A lone histidine sits beside a largely hydrophobic helix on subtilisin inhibitor 1, a protein from grasses of the Andropogoneae. Together with neighbouring strands and a short loop, these formed the binding site for a series of nanobody variants. All structures and binding effects described here were computed, and none was measured.

The target, possibly one domain of a longer protein: MGRGGLSARSATAVVVDGGGNKELKSSWPETVGKHMVEAIAIIKSERQDVILELHTADDPQPPDYNDQRVCLFLDDSLIVVRTPVVG

The starting nanobody: QVQLVESGGGLVQAGGSLRLSCAASGFTSDNQMRAWFRRAPGKEREFVAAIRVSSGRTFYTDSVKGRFTISRDHAKNTVSLQMNSLRPEDTAVYYCATVFLPNLDTYWGQGTRVTVSA

The predicted pose of the binder on its target:
Amino acid sequence: MGRGGLSARSATAVVVDGGGNKELKSSWPETVGKHMVEAIAIIKSERQDVILELHTADDPQPPDYNDQRVCLFLDDSLIVVRTPVVG
Amino acid sequence: QVQLVESGGGLVQAGGSLRLSCAASGFTSDNQMRAWFRRAPGKEREFVAAIRVSSGRTFYTDSVKGRFTISRDHAKNTVSLQMNSLRPEDTAVYYCATVFLPNLDTYWGQGTRVTVSA
């Protein structure tokens, strides 16, 4: 009966994005501090299905969840200031 | 529609210089970012430089700062990339891109090959 309780093997902790099974990427922390053009290119190369929305740095995340939306929060220099996430 | 045509690629020895050009035609507006990306053989495309066409403000990836200069010519709707002190690791196909604001419509050129020999 050792299947449900094998937390030491946390299979998700061992399996990375390129490990054969794919989980759709939903967060791009690596784009913070990059210019919007670079961030757009990175996100669309990895998730062609998402629709990007531009927001100012002070805008709140939209309250409705949308699994195809990624908000870019940009400062006055069009630099990404918050982690883009699906939602 | 919008077309982007790159030119100026070629073979150059390390330490040399090249100037790439990207001419846009078709529908255009001043509210755009023009950018250069590159793809080395077997690698993912990477950001090189961008310019806000309306203001001339520029952005560079760290590996090219001080060596590459992006610039614009409004009269010709052309953006150029001056590449100095070239290194073999700069060898890639260089692509021009534009992103129109606010809709984020994005267009890519076909690329121009740059080869830097040791």

Numbering runs sequentially along each chain and follows no antibody scheme. At the start, the binder's CDR1 and framework lay against target H35 and the helix, CDR2 reached H35 and loop residue S77, and CDR3 spanned the helix and the strand bearing L52 and L54. Every edit was made to the binder, and each trial was compared with the working design, the best variant up to that point.

Trial 1, F59->V + P102->M, replaced a CDR2 ring that rested on target H35 and a CDR3 proline that grazed target L54. The variant was a poorer predicted binder. It could not be placed reliably on the target, so contacts offered no explanation.

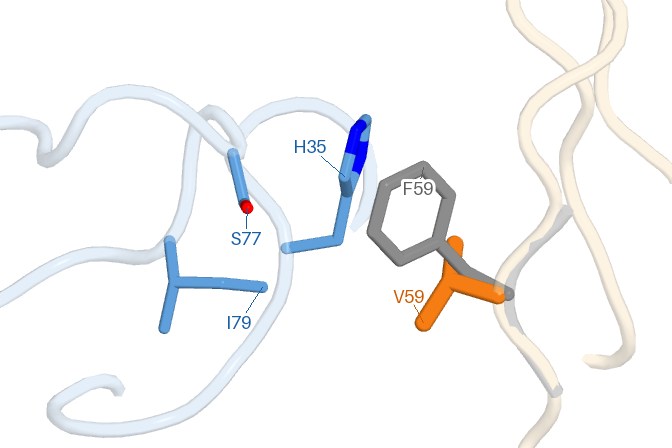
F59->V near target H35, S77 and I79, with the variant laid onto the earlier pose, the old side chain gray, the new one orange and target residues blue. The close-ups each come from a single predicted structure, whose polar contacts are dashed; a bond that most other predictions lack is treated as absent in the text.

In trial 2, M33->I + L104->G changed a CDR1 methionine lying against target H35 and V37, and a CDR3 leucine nestled among target I40, L52 and L54. Predicted binding was about the same, and the edits were not kept. The binder shifted, with I33 meeting target M36, G104 only skimming the surface and binder L101 reaching target L54. This rearrangement may have offset the missing leucine.

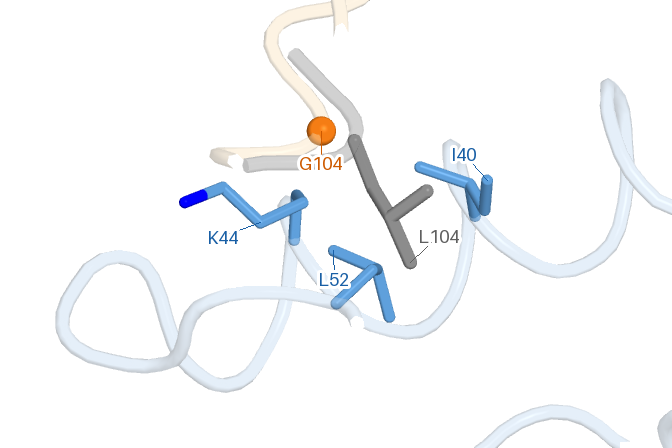
L104->G near target I40, K44 and L52, with the old binder laid onto the new pose.

Trial 3 combined F59->I + L104->F, altering the contact with target H35 and the leucine on the I40, L52 and L54 patch. The modelled interaction became much weaker, and no dependable pose emerged. A rigid ring may fit that patch poorly, although either edit could have been responsible.

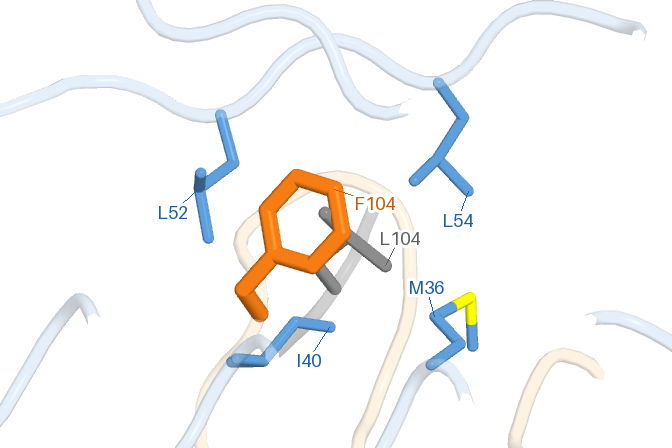
L104->F among target M36, I40, L52 and L54.

Two CDR2 arginines changed in trial 4, R52->Y + R57->F. The first had brushed target L78, while the second lay against target S77 and hydrogen-bonded to it. The pair was expected to reduce affinity sharply. The pose was uncertain, but a phenylalanine side chain cannot form that hydrogen bond, which may have contributed.

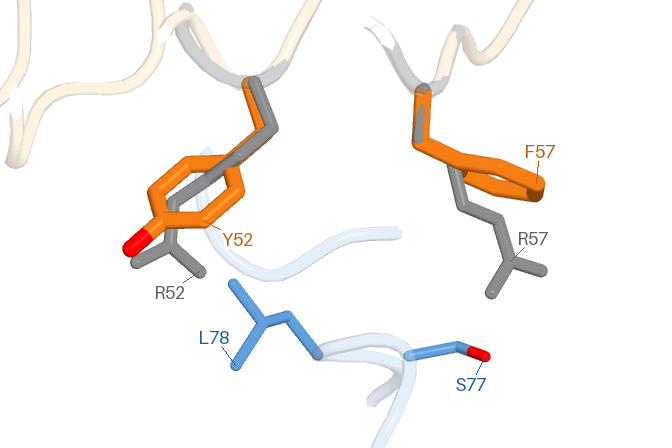
R52->Y + R57->F near target S77 and L78, with the variant laid onto the earlier pose.

Trial 5, R52->F + F59->N, replaced the arginine at the edge of target L78 and the ring on target H35. This variant outperformed the start in silico and became the working design. F52 settled against L78, and N59 hydrogen-bonded to the backbone of target S77. Binder F47 also moved from target E38 to H35. A small polar side chain plausibly suited the loop's exposed backbone, though this trial did not separate the edits.

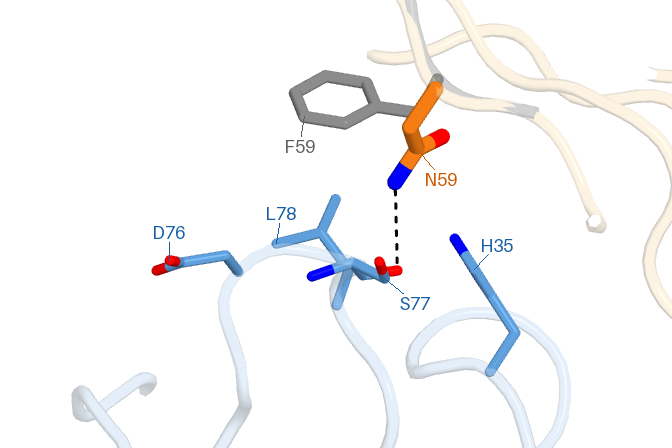
F59->N near target H35, D76, S77 and L78, with the old binder laid onto the new pose.

In trial 6, T106->L changed a CDR3 threonine that scarcely reached target V37 and I40. The edit was predicted to be helpful and was carried forward. Leucine lay against V37, I40 and A41, probably because its longer, wholly nonpolar side chain could cover a hydrophobic face of the helix that threonine had left open.

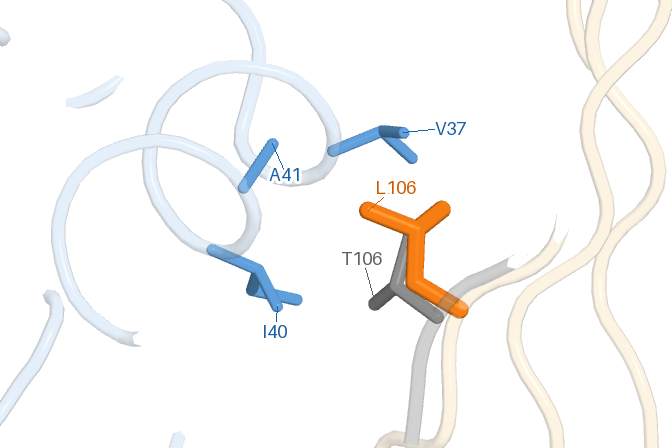
T106->L beside target V37, I40 and A41.

Trial 7, M33->L + L106->R, exchanged that leucine on the helix along with the methionine, which then touched target H35 and M36. The result was a far poorer predicted binder with no reliable pose. Placing a charge on the nonpolar helix face was a likely cost, but the edit at 33 could not be cleared.

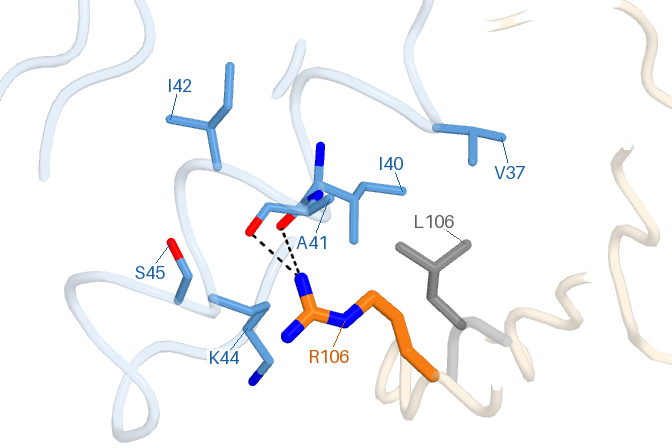
L106->R beside target V37, I40, A41 and K44.

For trial 8, F52->M + L104->V replaced the ring on target L78 and shortened the leucine on target I40, L52 and L54. Together they were predicted to be harmless, and the working design stayed as it was. In a shifted pose, M52 had no consistent contact, V104 retained all three partners and binder M33 reached L78. The ring at 52 therefore seemed dispensable.

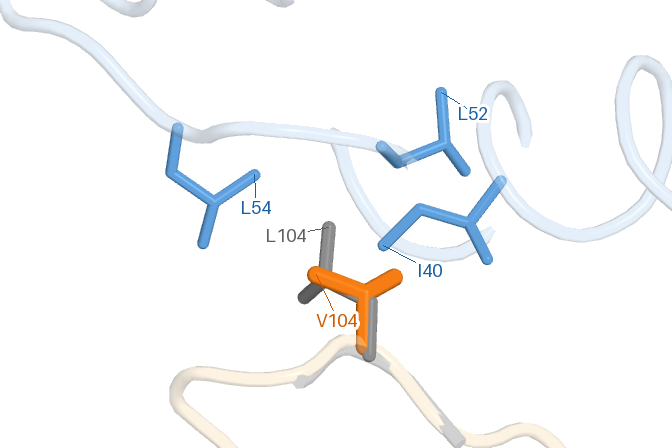
L104->V among target I40, L52 and L54, with the old binder laid onto the new pose.

Trial 9 made the single reversal N59->F. In this comparison, the asparagine had touched target L78 and hydrogen-bonded to the backbone of target D76. The modelled interaction grew weaker. Phenylalanine contacted target H35, S77 and L78 but lacked the hydrogen bond, suggesting that polarity served better than bulk beside this loop.

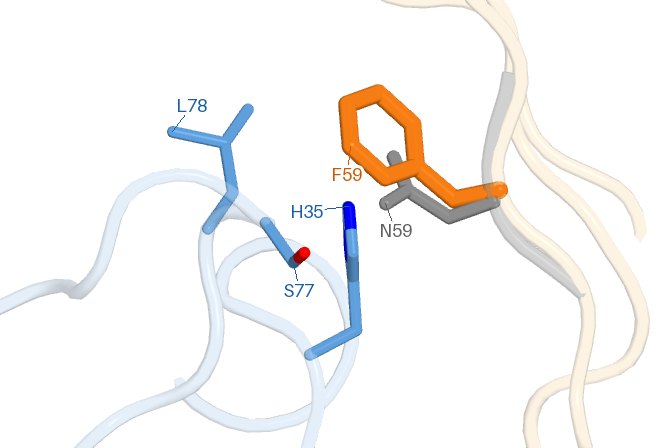
N59->F near target H35, S77 and L78, with the old binder laid onto the new pose.

In trial 10, M33->V + F52->R replaced the methionine on target H35 and M36 and the ring on target L78. The pair was expected to enhance affinity greatly, and it entered the working design. V33 fitted against target M36, V37 and L78, R52 kept the L78 contact, and binder A50 met H35. Compact valine may have let the surfaces sit closer, although neither edit was tried alone.

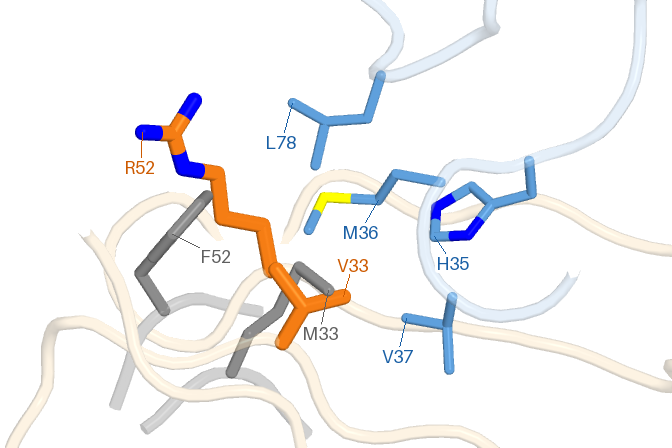
M33->V + F52->R with target H35, M36, V37 and L78.

Trial 11, V33->F + L106->W, enlarged both the valine on target M36, V37 and L78 and the leucine on target I40 and A41. The variant underperformed badly in silico. Both rings found partners, yet binder A35, A50 and R52 lost their respective contacts with target V37, H35 and L78. The added bulk probably propped the surfaces apart.

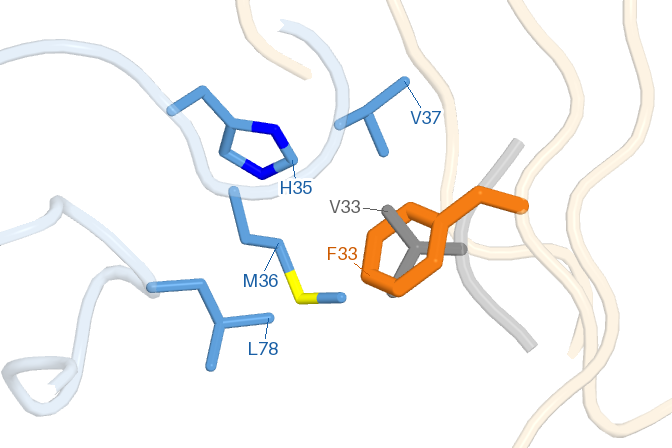
V33->F among target H35, M36, V37 and L78.

With L104->D, trial 12 put an acid in place of the leucine touching target I40, L52 and L54. This was predicted to be very harmful. Aspartate formed a salt bridge with target K44 and a hydrogen bond to the L52 backbone, but gave up I40 and L54, while binder W108 left target A41. The new polar bonds apparently could not repay the cost of bringing a charge onto a hydrophobic patch.

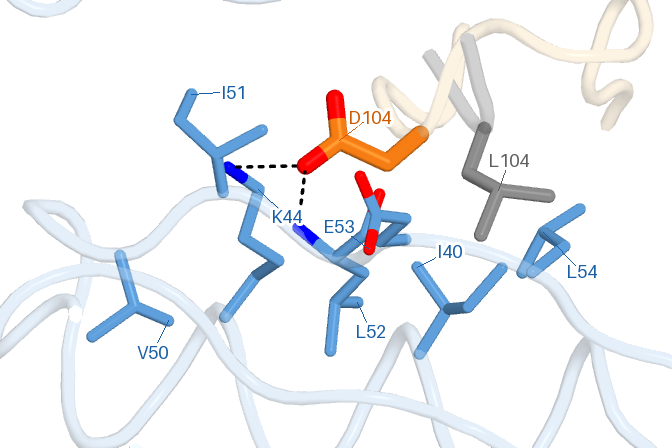
L104->D near target I40, K44, L52 and L54.

Trial 13, R52->L, changed only the arginine resting on target L78. Predicted affinity was essentially unchanged, so arginine stayed. Leucine made the same contact, which suggested that the arginine's charge mattered little there.

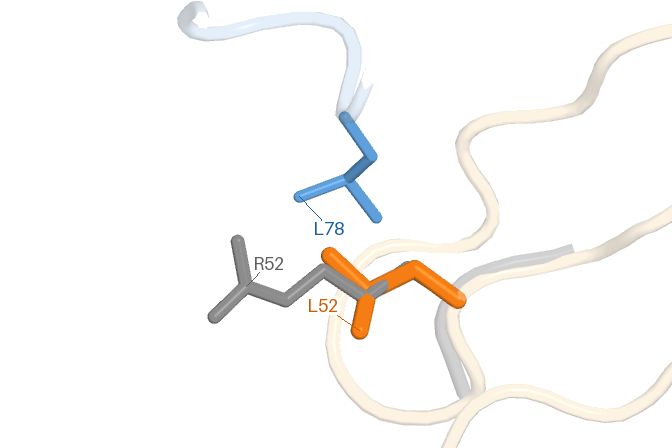
R52->L beside target L78.

In trial 14, V99->I added one carbon to a CDR3 residue seated on target M36, V37 and I40. The modelled interaction weakened greatly. I99 lost M36, and binder L106 came away from target I40 and A41. The space was probably so closely filled that even a small addition displaced a neighbour.

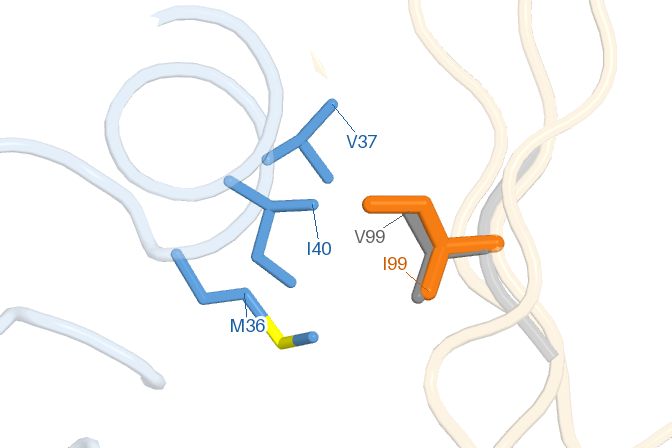
V99->I against target M36, V37 and I40.

Trial 15, R52->Y + L106->R, altered the side chains on target L78 and on target I40 and A41. A much poorer predicted binder resulted, and its placement was uncertain. Each edit had already appeared in an unfavourable pair, so blame could not be divided, though charge on the helix was again a plausible cause.

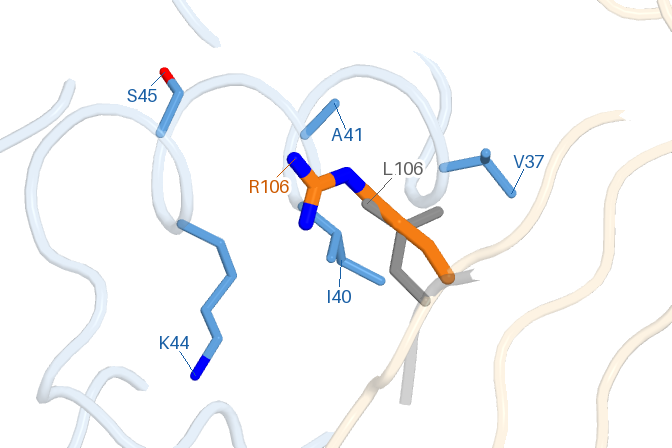
L106->R near target V37, I40, A41 and K44.

Trial 16 joined N59->F + L104->Y, replacing the asparagine, by then against target H35, and the leucine on target I40, L52 and L54. Expected affinity fell steeply. F59 touched target H35 and I79, while Y104 kept the two strand leucines but lost I40. The edit at 59 had been unfavourable alone, and a poorly fitting tyrosine may have added to the cost.

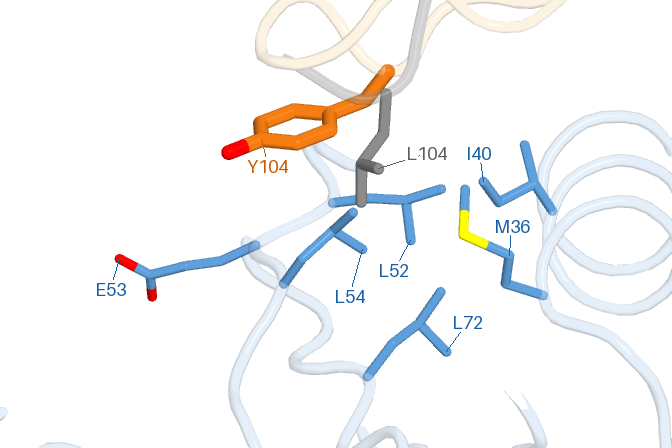
L104->Y among target M36, I40, L52, L54 and L72.

In trial 17, V33->T + N59->L changed the valine on target M36, V37 and L78 and the asparagine on target H35. The combination was predicted to be strongly harmful. Both new residues contacted only H35. Threonine resembles valine in shape, so its hydroxyl may have been unwelcome among nonpolar neighbours, but losing the amide at 59 could also have mattered.

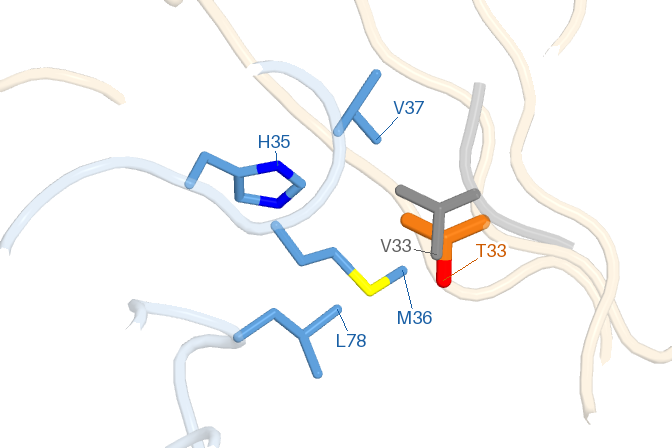
V33->T near target H35, M36, V37 and L78.

Trial 18, V33->I + P102->D, lengthened the same valine on target M36, V37 and L78 and replaced the proline at the fringe of target L54. In silico, the variant underperformed the working design. I33 kept its partners and added target H35, but binder R52 lost L78, and D102 found no lasting contact. Crowding at 33 or a loop loosened by losing proline could have accounted for the decline.

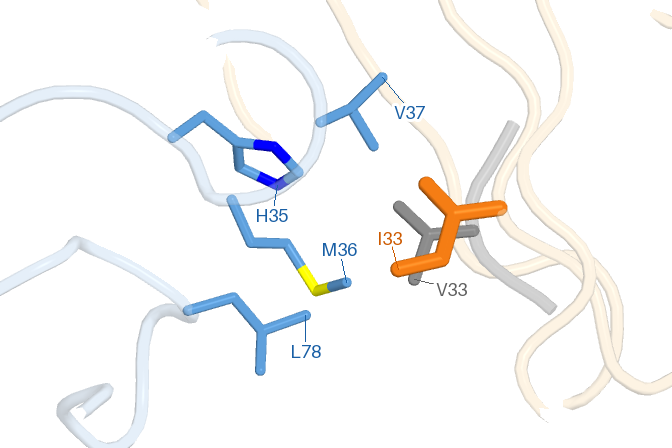
V33->I among target H35, M36, V37 and L78.

Trial 19, L104->I + L106->D, changed the leucine on target I40, L52 and L54 and the one on target I40 and A41. The modelled interaction was far weaker. I104 preserved its contacts, whereas D106 traded the hydrophobic ones for a salt bridge with target K44, making the aspartate the likelier cause.

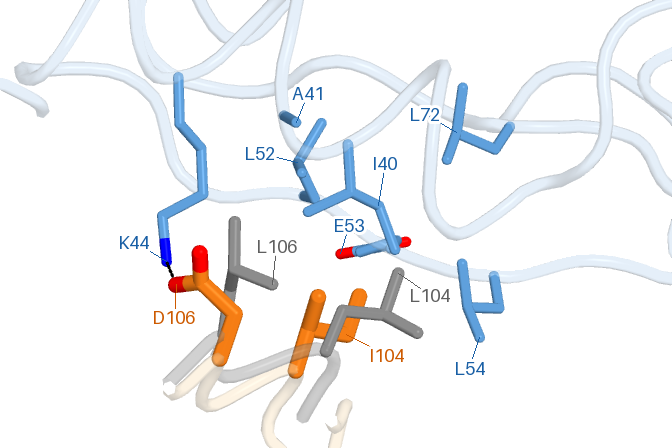
L104->I + L106->D with target I40, A41, K44, L52 and L54.

The best design overall was the one from trial 10, a far better predicted binder than the start, with a confidently modelled interface. It differed by M33->V + F59->N + T106->L, position 52 having returned to arginine.

Its sequence: QVQLVESGGGLVQAGGSLRLSCAASGFTSDNQVRAWFRRAPGKEREFVAAIRVSSGRTNYTDSVKGRFTISRDHAKNTVSLQMNSLRPEDTAVYYCATVFLPNLDLYWGQGTRVTVSA

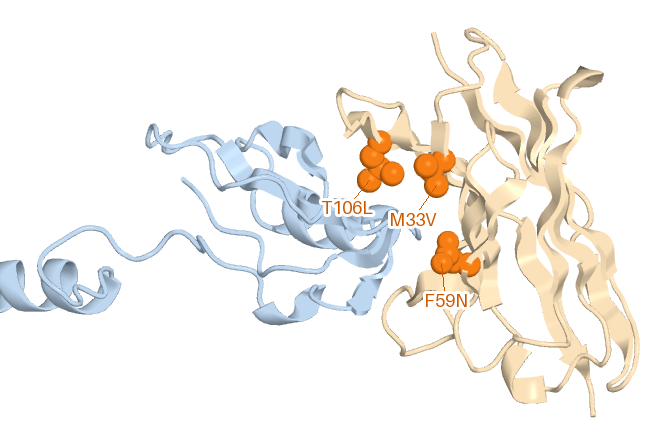
The whole final complex, with the target pale blue, the binder pale orange and the side chains that differ from the start as orange spheres.

On this target, the predictions favoured closely fitted aliphatic side chains over the helix and adjoining strands. Binder valines at 33 and 99 together covered target M36, V37, I40 and L78, and leucine at 106 covered I40 and A41. Leucine at 104 linked the helix to target L52 and L54, although smaller residues were tolerated there in paired edits that shifted the pose. The binder's framework aromatics F37, F47 and W108 completed the cover of the helix. Near target H35 and the loop, the favoured design was more polar, with asparagine at 59 and an arginine at 57 hydrogen-bonded to S77. Position 52 accepted arginine or leucine about equally.

The predictions argued against extra bulk at 99 and an acid at 104. Less directly, through paired edits, they disfavoured charge at 106, a hydroxyl at 33 and aromatic rings at 33, 104 or 106. Neither variant that gave up hydrophobic contact for a salt bridge to target K44 came close to the working design in predicted affinity.